# Binder variants against an Fe-S metabolism associated domain-containing protein

The target was an Fe-S metabolism associated domain-containing protein from Gammaproteobacteria.

Target sequence: MTGLTLLMVDTDQTLQQIKQQQLPILIQTTDWQSKYRILMQLGKGVPAFTTDLQRDEFLIAGCDSKAWLLHEYHQQSGRHYWAFDSEARIIKGLVLLALCQLNGLTNTELVQINFSQLFALPGVQQNLSPSRQNGLHAVLKKLSQQAGLPG

Starting binder sequence: MTAEELLREIREAHGKPEQFEFLLEIILESEPEEREEIGKELISDLLEPGTPEQRAARALLKAILQ

The two are predicted to dock like this:
């Protein structure tokens, strides 16, 4: 688990940087093309899952491109942590942005999250193919299940 | 057949020319050796498999790579 522990810590650190540095820019950006470019770059600071971490147990069913989601519930703090990787950079960027809202939250905090709005970026979803949108919905369903919320 | 002629035909057949213009912009600003991979990824992000639009975009990519 040492490789997984490092991945989880590095992911959380990168999510904090995204919240501070890139999320304000995304919120102020008006055109979908500029948002798309930013999303494609979000995953650069997060370690990709190495081949030994690309395990079937982390695979998300229902994605055309392969995607892996790792979840940990830390009993001592009562907080949830995730790590994510995808072969599609746009999927990785959108999910990392959603994890900015979820990582480190407790069960009582997660109940307050509107999961149906996690990937709502004006203009971006309208331009993604239905297959990409279905992949995002599969990730959303898995996140809500792991957070203890029914889908 | 030029990329410009192909783009014009795609615009006339497709109702969202801004996606094709964005596709072309990204591919041409990329390093020549990366264009095929980036182009295929962007086509998969924006256009649904099995549609005339995706087939046209793949033809556009092939023309650019020559």
């Amino acid at each position: 688990m040492t490789g997984l522990t490092l991945l989880m810590v590095d992911t959380d650190q990168t999510l904090q940087q995204i919240k501070q540095q890139q999320l304000p820019i995304l919120i102020q950006t008006t055109d979908w093309q500029s948002k798309y470019r930013i999303l494609m770059q979000l995953g650069k600071g997060v370690p990709a899952f190495t081949t030994d971490l690309q395990r079937d147990e982390f695979l998300i069913a229902g994605c055309d491109s392969k995607a892996w989601l790792l979840h940990e519930y830390h009993q001592q703090s009562g907080r949830h942590y995730w790590a994510f990787d995808s072969e599609a950079r746009i999927i990785k960027g959108l999910v990392l942005l959603a994890l900015c809202q979820l990582n480190g939250l407790t069960n009582t905090e997660l109940v307050q999250i509107n999961f149906s709005q996690l990937f709502a970026l004006p203009g971006v979803q309208q331009n993604l193919s239905p297959s990409r949108q279905n992949g995002l919905h599969a990730v959303l369903k898995k996140l809500s299940q792991q957070a203890g919320l029914p889908g | 057949m030029t990329a410009e002629e192909l783009l014009r035909e795609i615009r006339e057949a497709h109702g969202k020319p801004e996606q094709f213009e964005f596709l072309l912009e990204i591919i041409l600003e990329s390093e020549p050796e990366e264009r095929e991979e980036i182009g295929k990824e962007l086509i998969s992000d924006l256009l649904e498999p099995g549609t005339p639009e995706q087939r046209a975009a793949r033809a556009l990519l092939k023309a650019i790579l020559q």

Every structure and effect described here came from a computer model's assessment of the interface, not from measurement.

## The binder's loop and helices 2 and 3

Design 1 made the swap p.Glu48Trp in the loop after helix 3, and it was predicted to bind more weakly than the starting binder. Glu48 had rested against target Pro130 and hydrogen-bonded to both the backbone and side chain of target Ser131. Tryptophan lay against target Ser129 and Pro130 but made neither bond, which suggests that its larger surface could not replace a well-placed carboxylate. The starting binder remained the incumbent, the best design so far and the basis for the next.

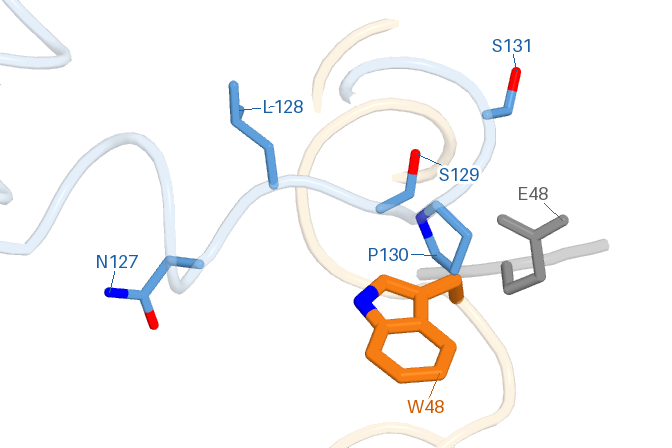
The swap p.Glu48Trp near target Ser129, Pro130 and Ser131, with the old side chain in gray, the new one in orange and target residues in blue. Only one of the repeated predictions is pictured each time, with dashes for its possible hydrogen bonds; some don't hold up in repeat predictions, and the text doesn't count them.

Design 2 carried p.Glu25Gln in helix 2, and the modelled interaction stayed about the same. Glu25 had formed a salt bridge with target Arg37, which the neutral glutamine only grazed. That bridge seemed dispensable, perhaps because binder Glu29 also paired with the arginine. The swap was not kept.

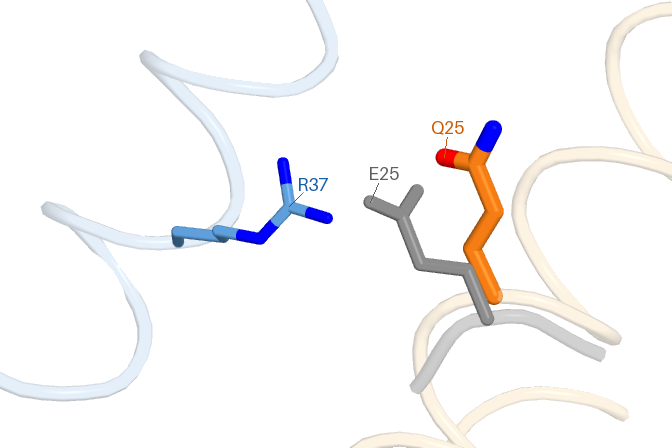
The swap p.Glu25Gln beside target Arg37.

In design 3, p.Asp45Tyr in helix 3 had a strongly negative predicted effect. Asp45 had engaged the target in several ways: a hydrogen bond to Tyr36, packing against Tyr36 and Ile90, a backbone-to-backbone bond with Ser129 and a salt bridge with Arg132. The variant could not be placed reliably, so its contacts were unknown. A bulky, uncharged ring probably suited this site poorly, and the incumbent stayed.

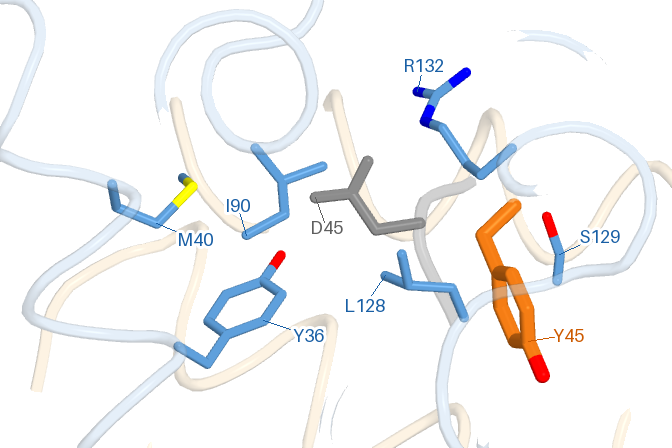
The p.Asp45Tyr variant laid onto the earlier design's pose, with target Tyr36, Ile90, Ser129 and Arg132.

Design 4 combined p.Glu29Asn in helix 2 with p.Leu46His in helix 3, and the modelled interaction got weaker. Asn29 still touched target Arg37 but could not keep the salt bridge. His46 exchanged leucine's packing against target Trp32 for a hydrogen bond to the backbone of target Asn127. The lost charge pair, the lost hydrophobic contact or both could have been responsible. Neither swap was retained.

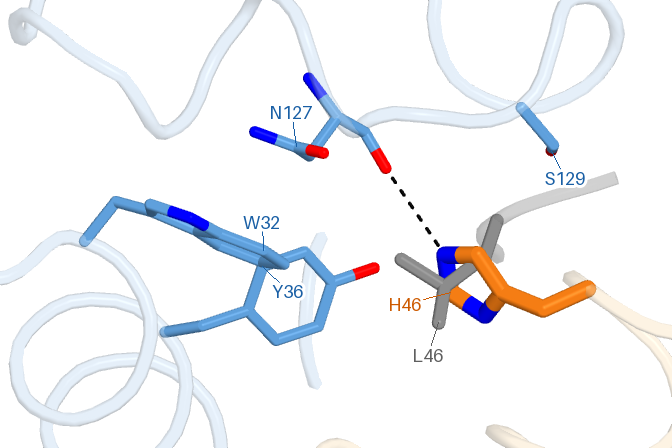
The swap p.Leu46His among target Trp32, Tyr36, Asn127 and Ser129.

Design 5, with p.Ser44Ala in helix 3, was predicted to bind about as tightly as the incumbent. Serine had bonded to target Ser129 through its own backbone, and alanine did the same. A backbone contact can survive a change of side chain, which probably explained the tolerance. Serine stayed.

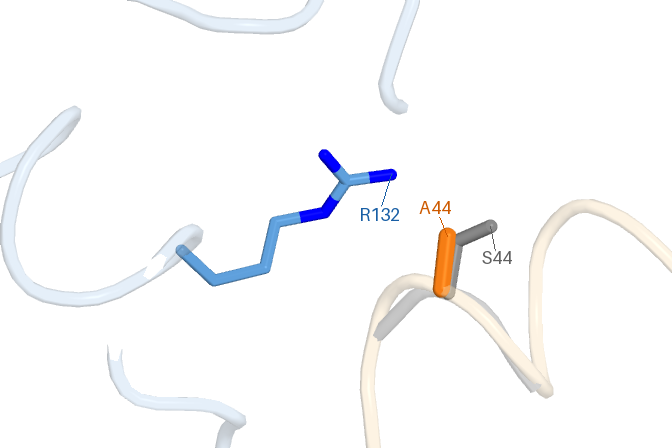
The swap p.Ser44Ala near target Arg132.

The swap in design 6 was p.Phe22Gln in helix 2, and its predicted effect was negative. The phenyl ring had nestled among target Trp32, Gln33, Tyr36 and Arg37, whereas glutamine reached only Trp32. Binder Glu25 also lost its bridge to target Arg37, and binder Ser44 its bond to target Ser129. Although some new packing appeared elsewhere, the broad aromatic ring seemed better able to seat the binder, and it was retained.

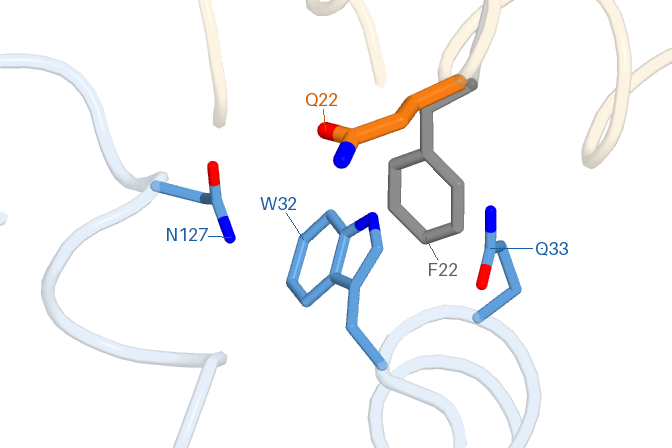
The swap p.Phe22Gln, with the old binder laid onto the new pose beside target Trp32, Gln33 and Asn127.

## The binder face around target Arg37

Design 7 introduced p.Glu29Tyr in helix 2 and was predicted to bind more weakly. The salt bridge to target Arg37 disappeared, and tyrosine found no lasting contact in its place. Design 4 had lost the same bridge, so both results were consistent with a need for negative charge at binder position 29. The incumbent stood.

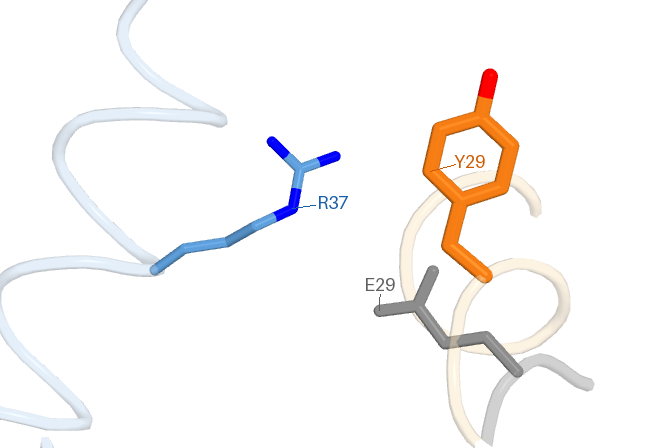
The swap p.Glu29Tyr beside target Arg37.

With p.Ile26Tyr in helix 2, the modelled interaction of design 8 got stronger. Isoleucine had touched only target Arg37. Tyrosine lay against target Arg37 and Met40 and hydrogen-bonded to target Gln41. Aromatic rings pack well against arginine and methionine, and this wider coverage may have mattered more than the hydrogen bond, which came and went in later models. This design became the incumbent.

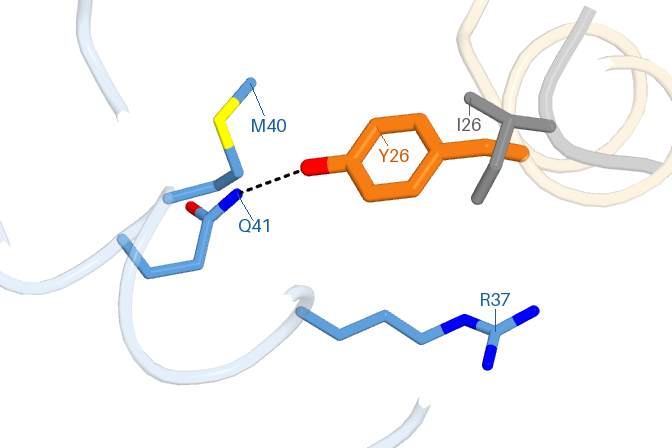
The swap p.Ile26Tyr with target Arg37, Met40 and Gln41.

## The rim and centre of the contact surface

Design 9 placed p.Leu47Phe in the loop after helix 3 and was predicted to bind more tightly. Both leucine and phenylalanine merely brushed target Ser129, so the contacts did not explain the gain. Phe47 was carried forward alongside Tyr26.

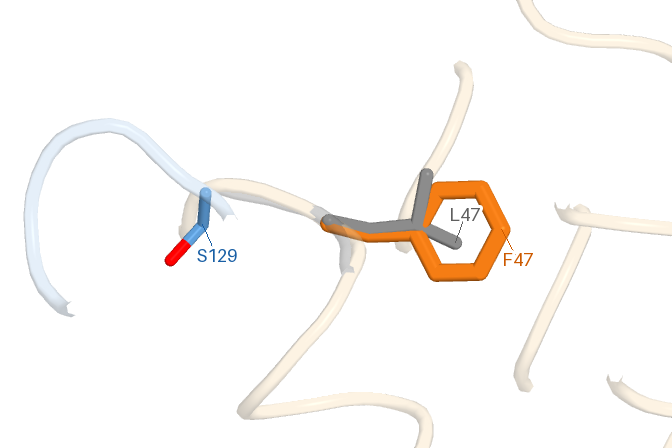
The swap p.Leu47Phe near target Ser129.

In design 10, the predicted effect of p.Gln54Asp in helix 4 was neutral. Neither residue held a contact with the target. Elsewhere, binder Glu41 gained packing against target Met40 while losing its packing against target Arg89 and its bond to that residue's backbone. The incumbent did not change.

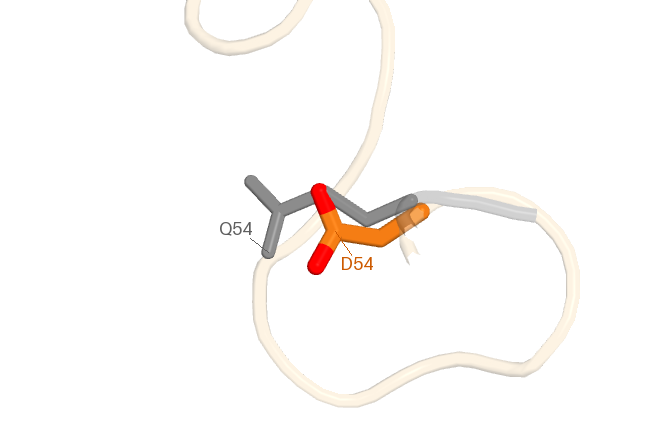
The swap p.Gln54Asp, with no target residue close enough to draw.

Design 11 applied p.Asp45Tyr to the binder that now held Tyr26 and Phe47, and the modelled interaction got much weaker. As in design 3, no trustworthy pose emerged. The gains elsewhere apparently could not compensate for removing the aspartate that linked target Tyr36, Ile90, Ser129 and Arg132. Asp45 stayed.

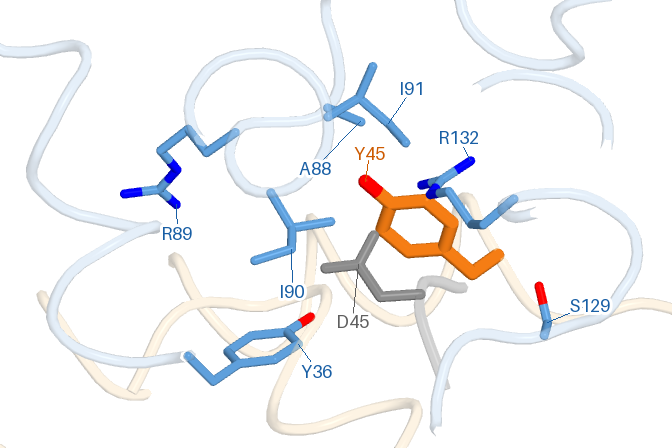
The p.Asp45Tyr variant laid onto the earlier design's pose, with target Tyr36, Arg89, Ile90, Ser129 and Arg132.

Design 12 paired p.Glu18Met with p.Tyr26Arg, both in helix 2, and the predicted effect was negative. In the incumbent, Glu18 had hydrogen-bonded to target Trp32, but methionine only skimmed target Trp32 and Gln33. Arg26 gave up tyrosine's packing against target Arg37 and Met40 and scarcely reached Arg37, whose like charge may have repelled it. The two contributions could not be separated, and both swaps were dropped.

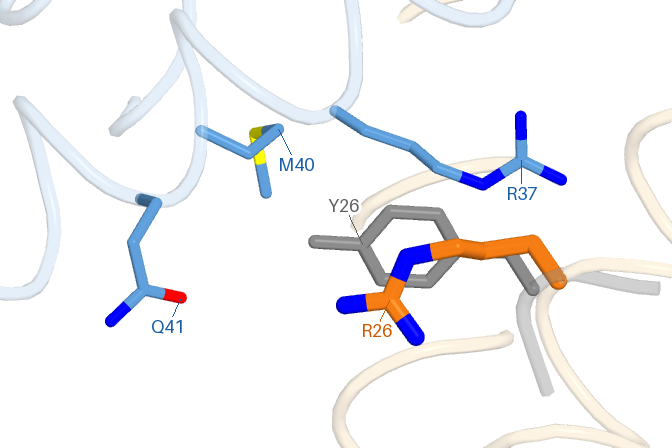
The swap p.Tyr26Arg with target Arg37, Met40 and Gln41.

Design 13 carried p.Ser44Asp in helix 3, which left predicted binding essentially unchanged. The backbone bond to target Ser129 gave way to glancing contacts with target Ser129 and Arg132. Placing an acid near an arginine was not enough to produce a salt bridge, and the swap was not adopted.

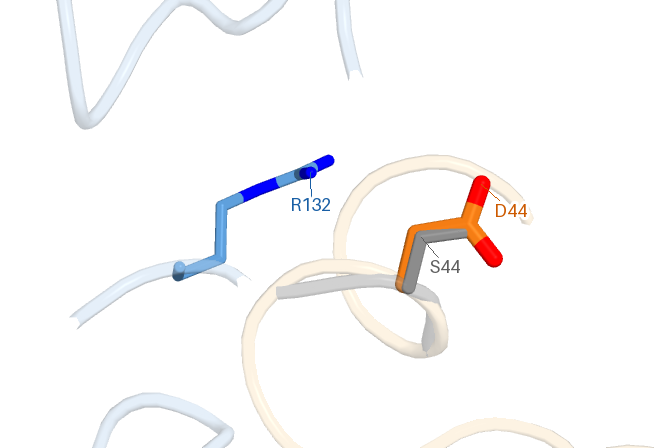
The swap p.Ser44Asp near target Arg132.

## The supporting helices and the interface edges

Design 14 made the swap p.Arg11Lys in helix 1, and the predicted effect was positive. Both side chains were positively charged and neither engaged the target consistently, so the contacts offered no explanation. Lys11 joined Tyr26 and Phe47 in the incumbent.

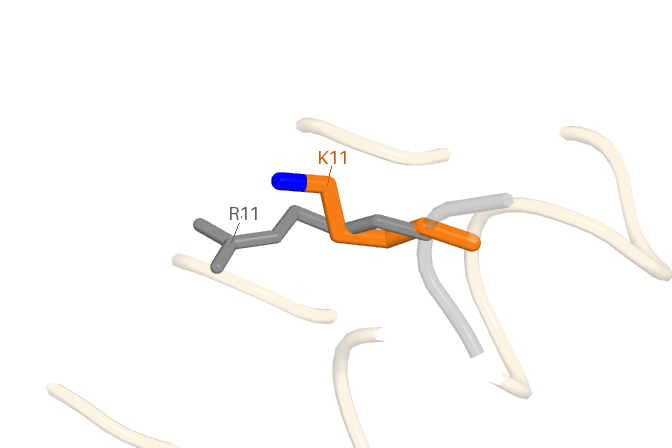
The swap p.Arg11Lys, with no target residue close enough to draw.

Design 15, combining p.Glu25Tyr in helix 2 with p.Glu48Trp in the loop, was predicted to bind more weakly. Tyr25 made only faint contact with target Arg37 in place of the salt bridge, and Trp48 again lacked the bonds to target Ser131. New contacts from binder Tyr26 and Leu46 did not offset this. Design 1 made Trp48 a likely contributor, although Tyr25 was never tested alone. Neither swap was kept.

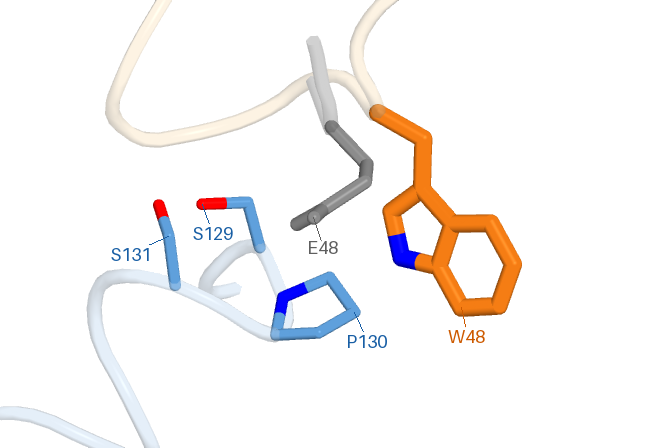
The swap p.Glu48Trp beside target Ser129, Pro130 and Ser131.

In design 16, p.Ala13Lys in helix 1 made no appreciable difference to the modelled interaction. Neither alanine nor lysine had a persistent partner on the target, so the added charge presumably had little to act on. The incumbent remained.

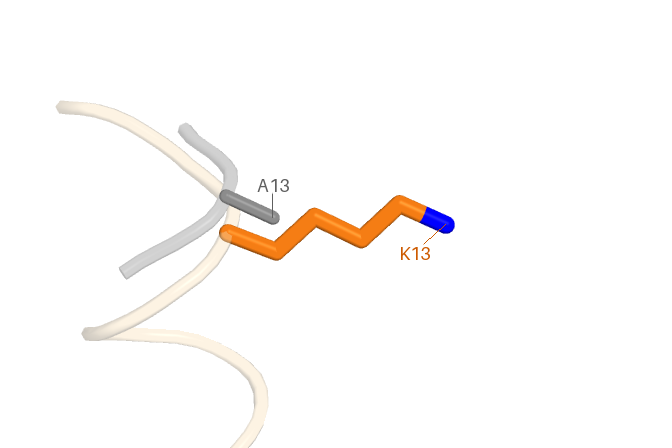
The swap p.Ala13Lys, with no target residue near enough to show.

Design 17 introduced p.Ile27Val in helix 2, with a neutral predicted effect. Unlike its neighbour Tyr26, binder position 27 had no regular contact with the target, either before or after the side chain was shortened. The incumbent was unchanged.

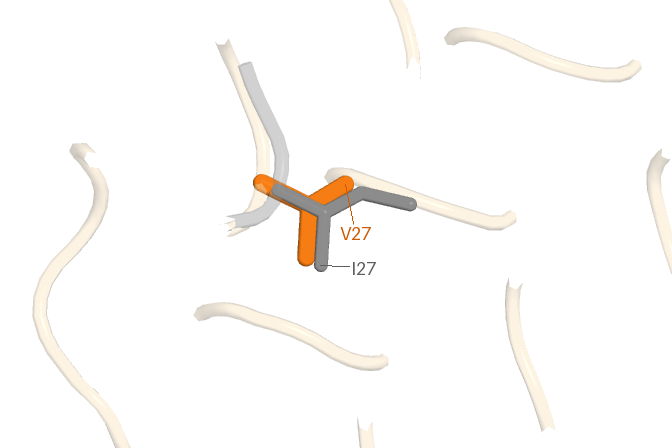
The swap p.Ile27Val, with no target residue close enough to draw.

With p.Gln19Met in helix 2, design 18 was predicted to bind about as well as the incumbent. Glutamine had leaned against target Trp32 and hydrogen-bonded to target Asn127. Methionine packed against both without that bond, and binder Glu18 lost its bond to target Trp32. Added packing may have balanced the polar losses. Gln19 stayed.

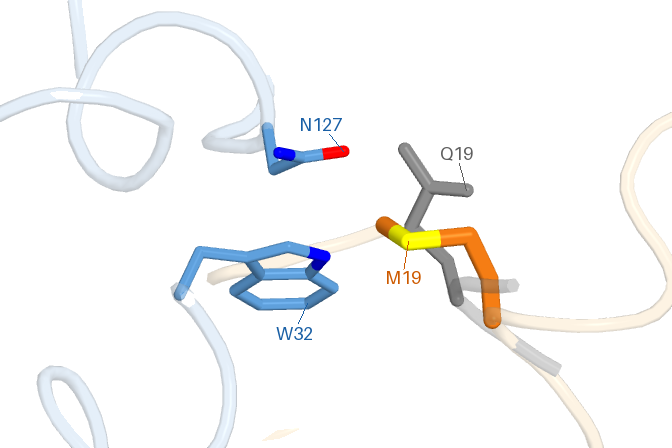
The swap p.Gln19Met with target Trp32 and Asn127.

Design 19 brought together p.Ile27Val in helix 2 and p.Gln54Asp in helix 4, and the modelled interaction got stronger. Neither position held a target contact before or after. Binder Glu41 shifted its packing from target Arg89 to Met40, as in design 10, and binder Ser44 exchanged its backbone bond to target Ser129 for a hydrogen bond to target Arg132. Each swap had been neutral alone, so together they may have adjusted how the helices sat, but the contacts did not establish a cause. Both were kept.

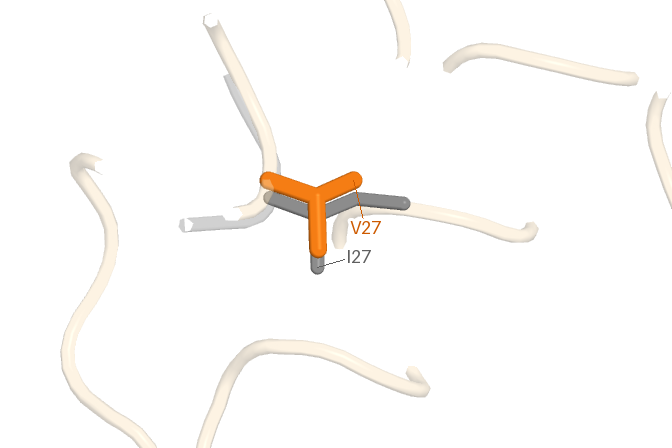
The swap p.Ile27Val, with no target residue near enough to show.

## The whole interface

Design 19 was the best overall, carrying p.Arg11Lys, p.Ile26Tyr, p.Ile27Val, p.Leu47Phe and p.Gln54Asp. It was predicted to bind much more tightly than the starting binder, and its interface was modelled with confidence.

Final binder sequence: MTAEELLREIKEAHGKPEQFEFLLEYVLESEPEEREEIGKELISDLFEPGTPEDRAARALLKAILQ

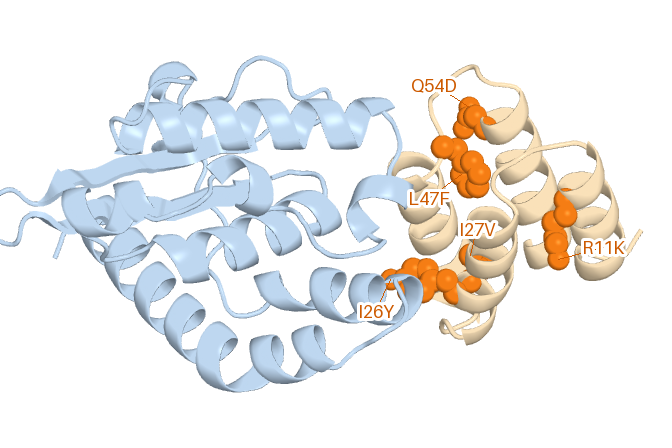
The whole final complex, with the target in pale blue, the binder in pale orange and side chains that differ from the start as orange spheres.

Against the target helix bearing Trp32, Tyr36, Arg37 and Met40, the predictions favored aromatic side chains at binder positions 22 and 26, with an acid at position 29 to pair with target Arg37. Against the target stretch from Ser129 to Arg132, they favored binder Asp45, which linked target Arg132 and Tyr36, and binder Glu48, which bonded to target Ser131. Binder Glu41 kept its bridge to target Arg89, and binder Leu42 and Leu46 covered target Tyr36 and Trp32 respectively, though none of these binder residues was varied alone.

The predictions tolerated the single swaps tried at binder positions 13, 19, 25 and 44. They also favored Lys11, Phe47 and the pairing of Val27 with Asp54, for reasons the contacts left unclear. The binder changes to avoid, by the same predictions, were glutamine in place of the ring at position 22 and bulky aromatics in place of the acids at positions 29, 48 and, above all, 45.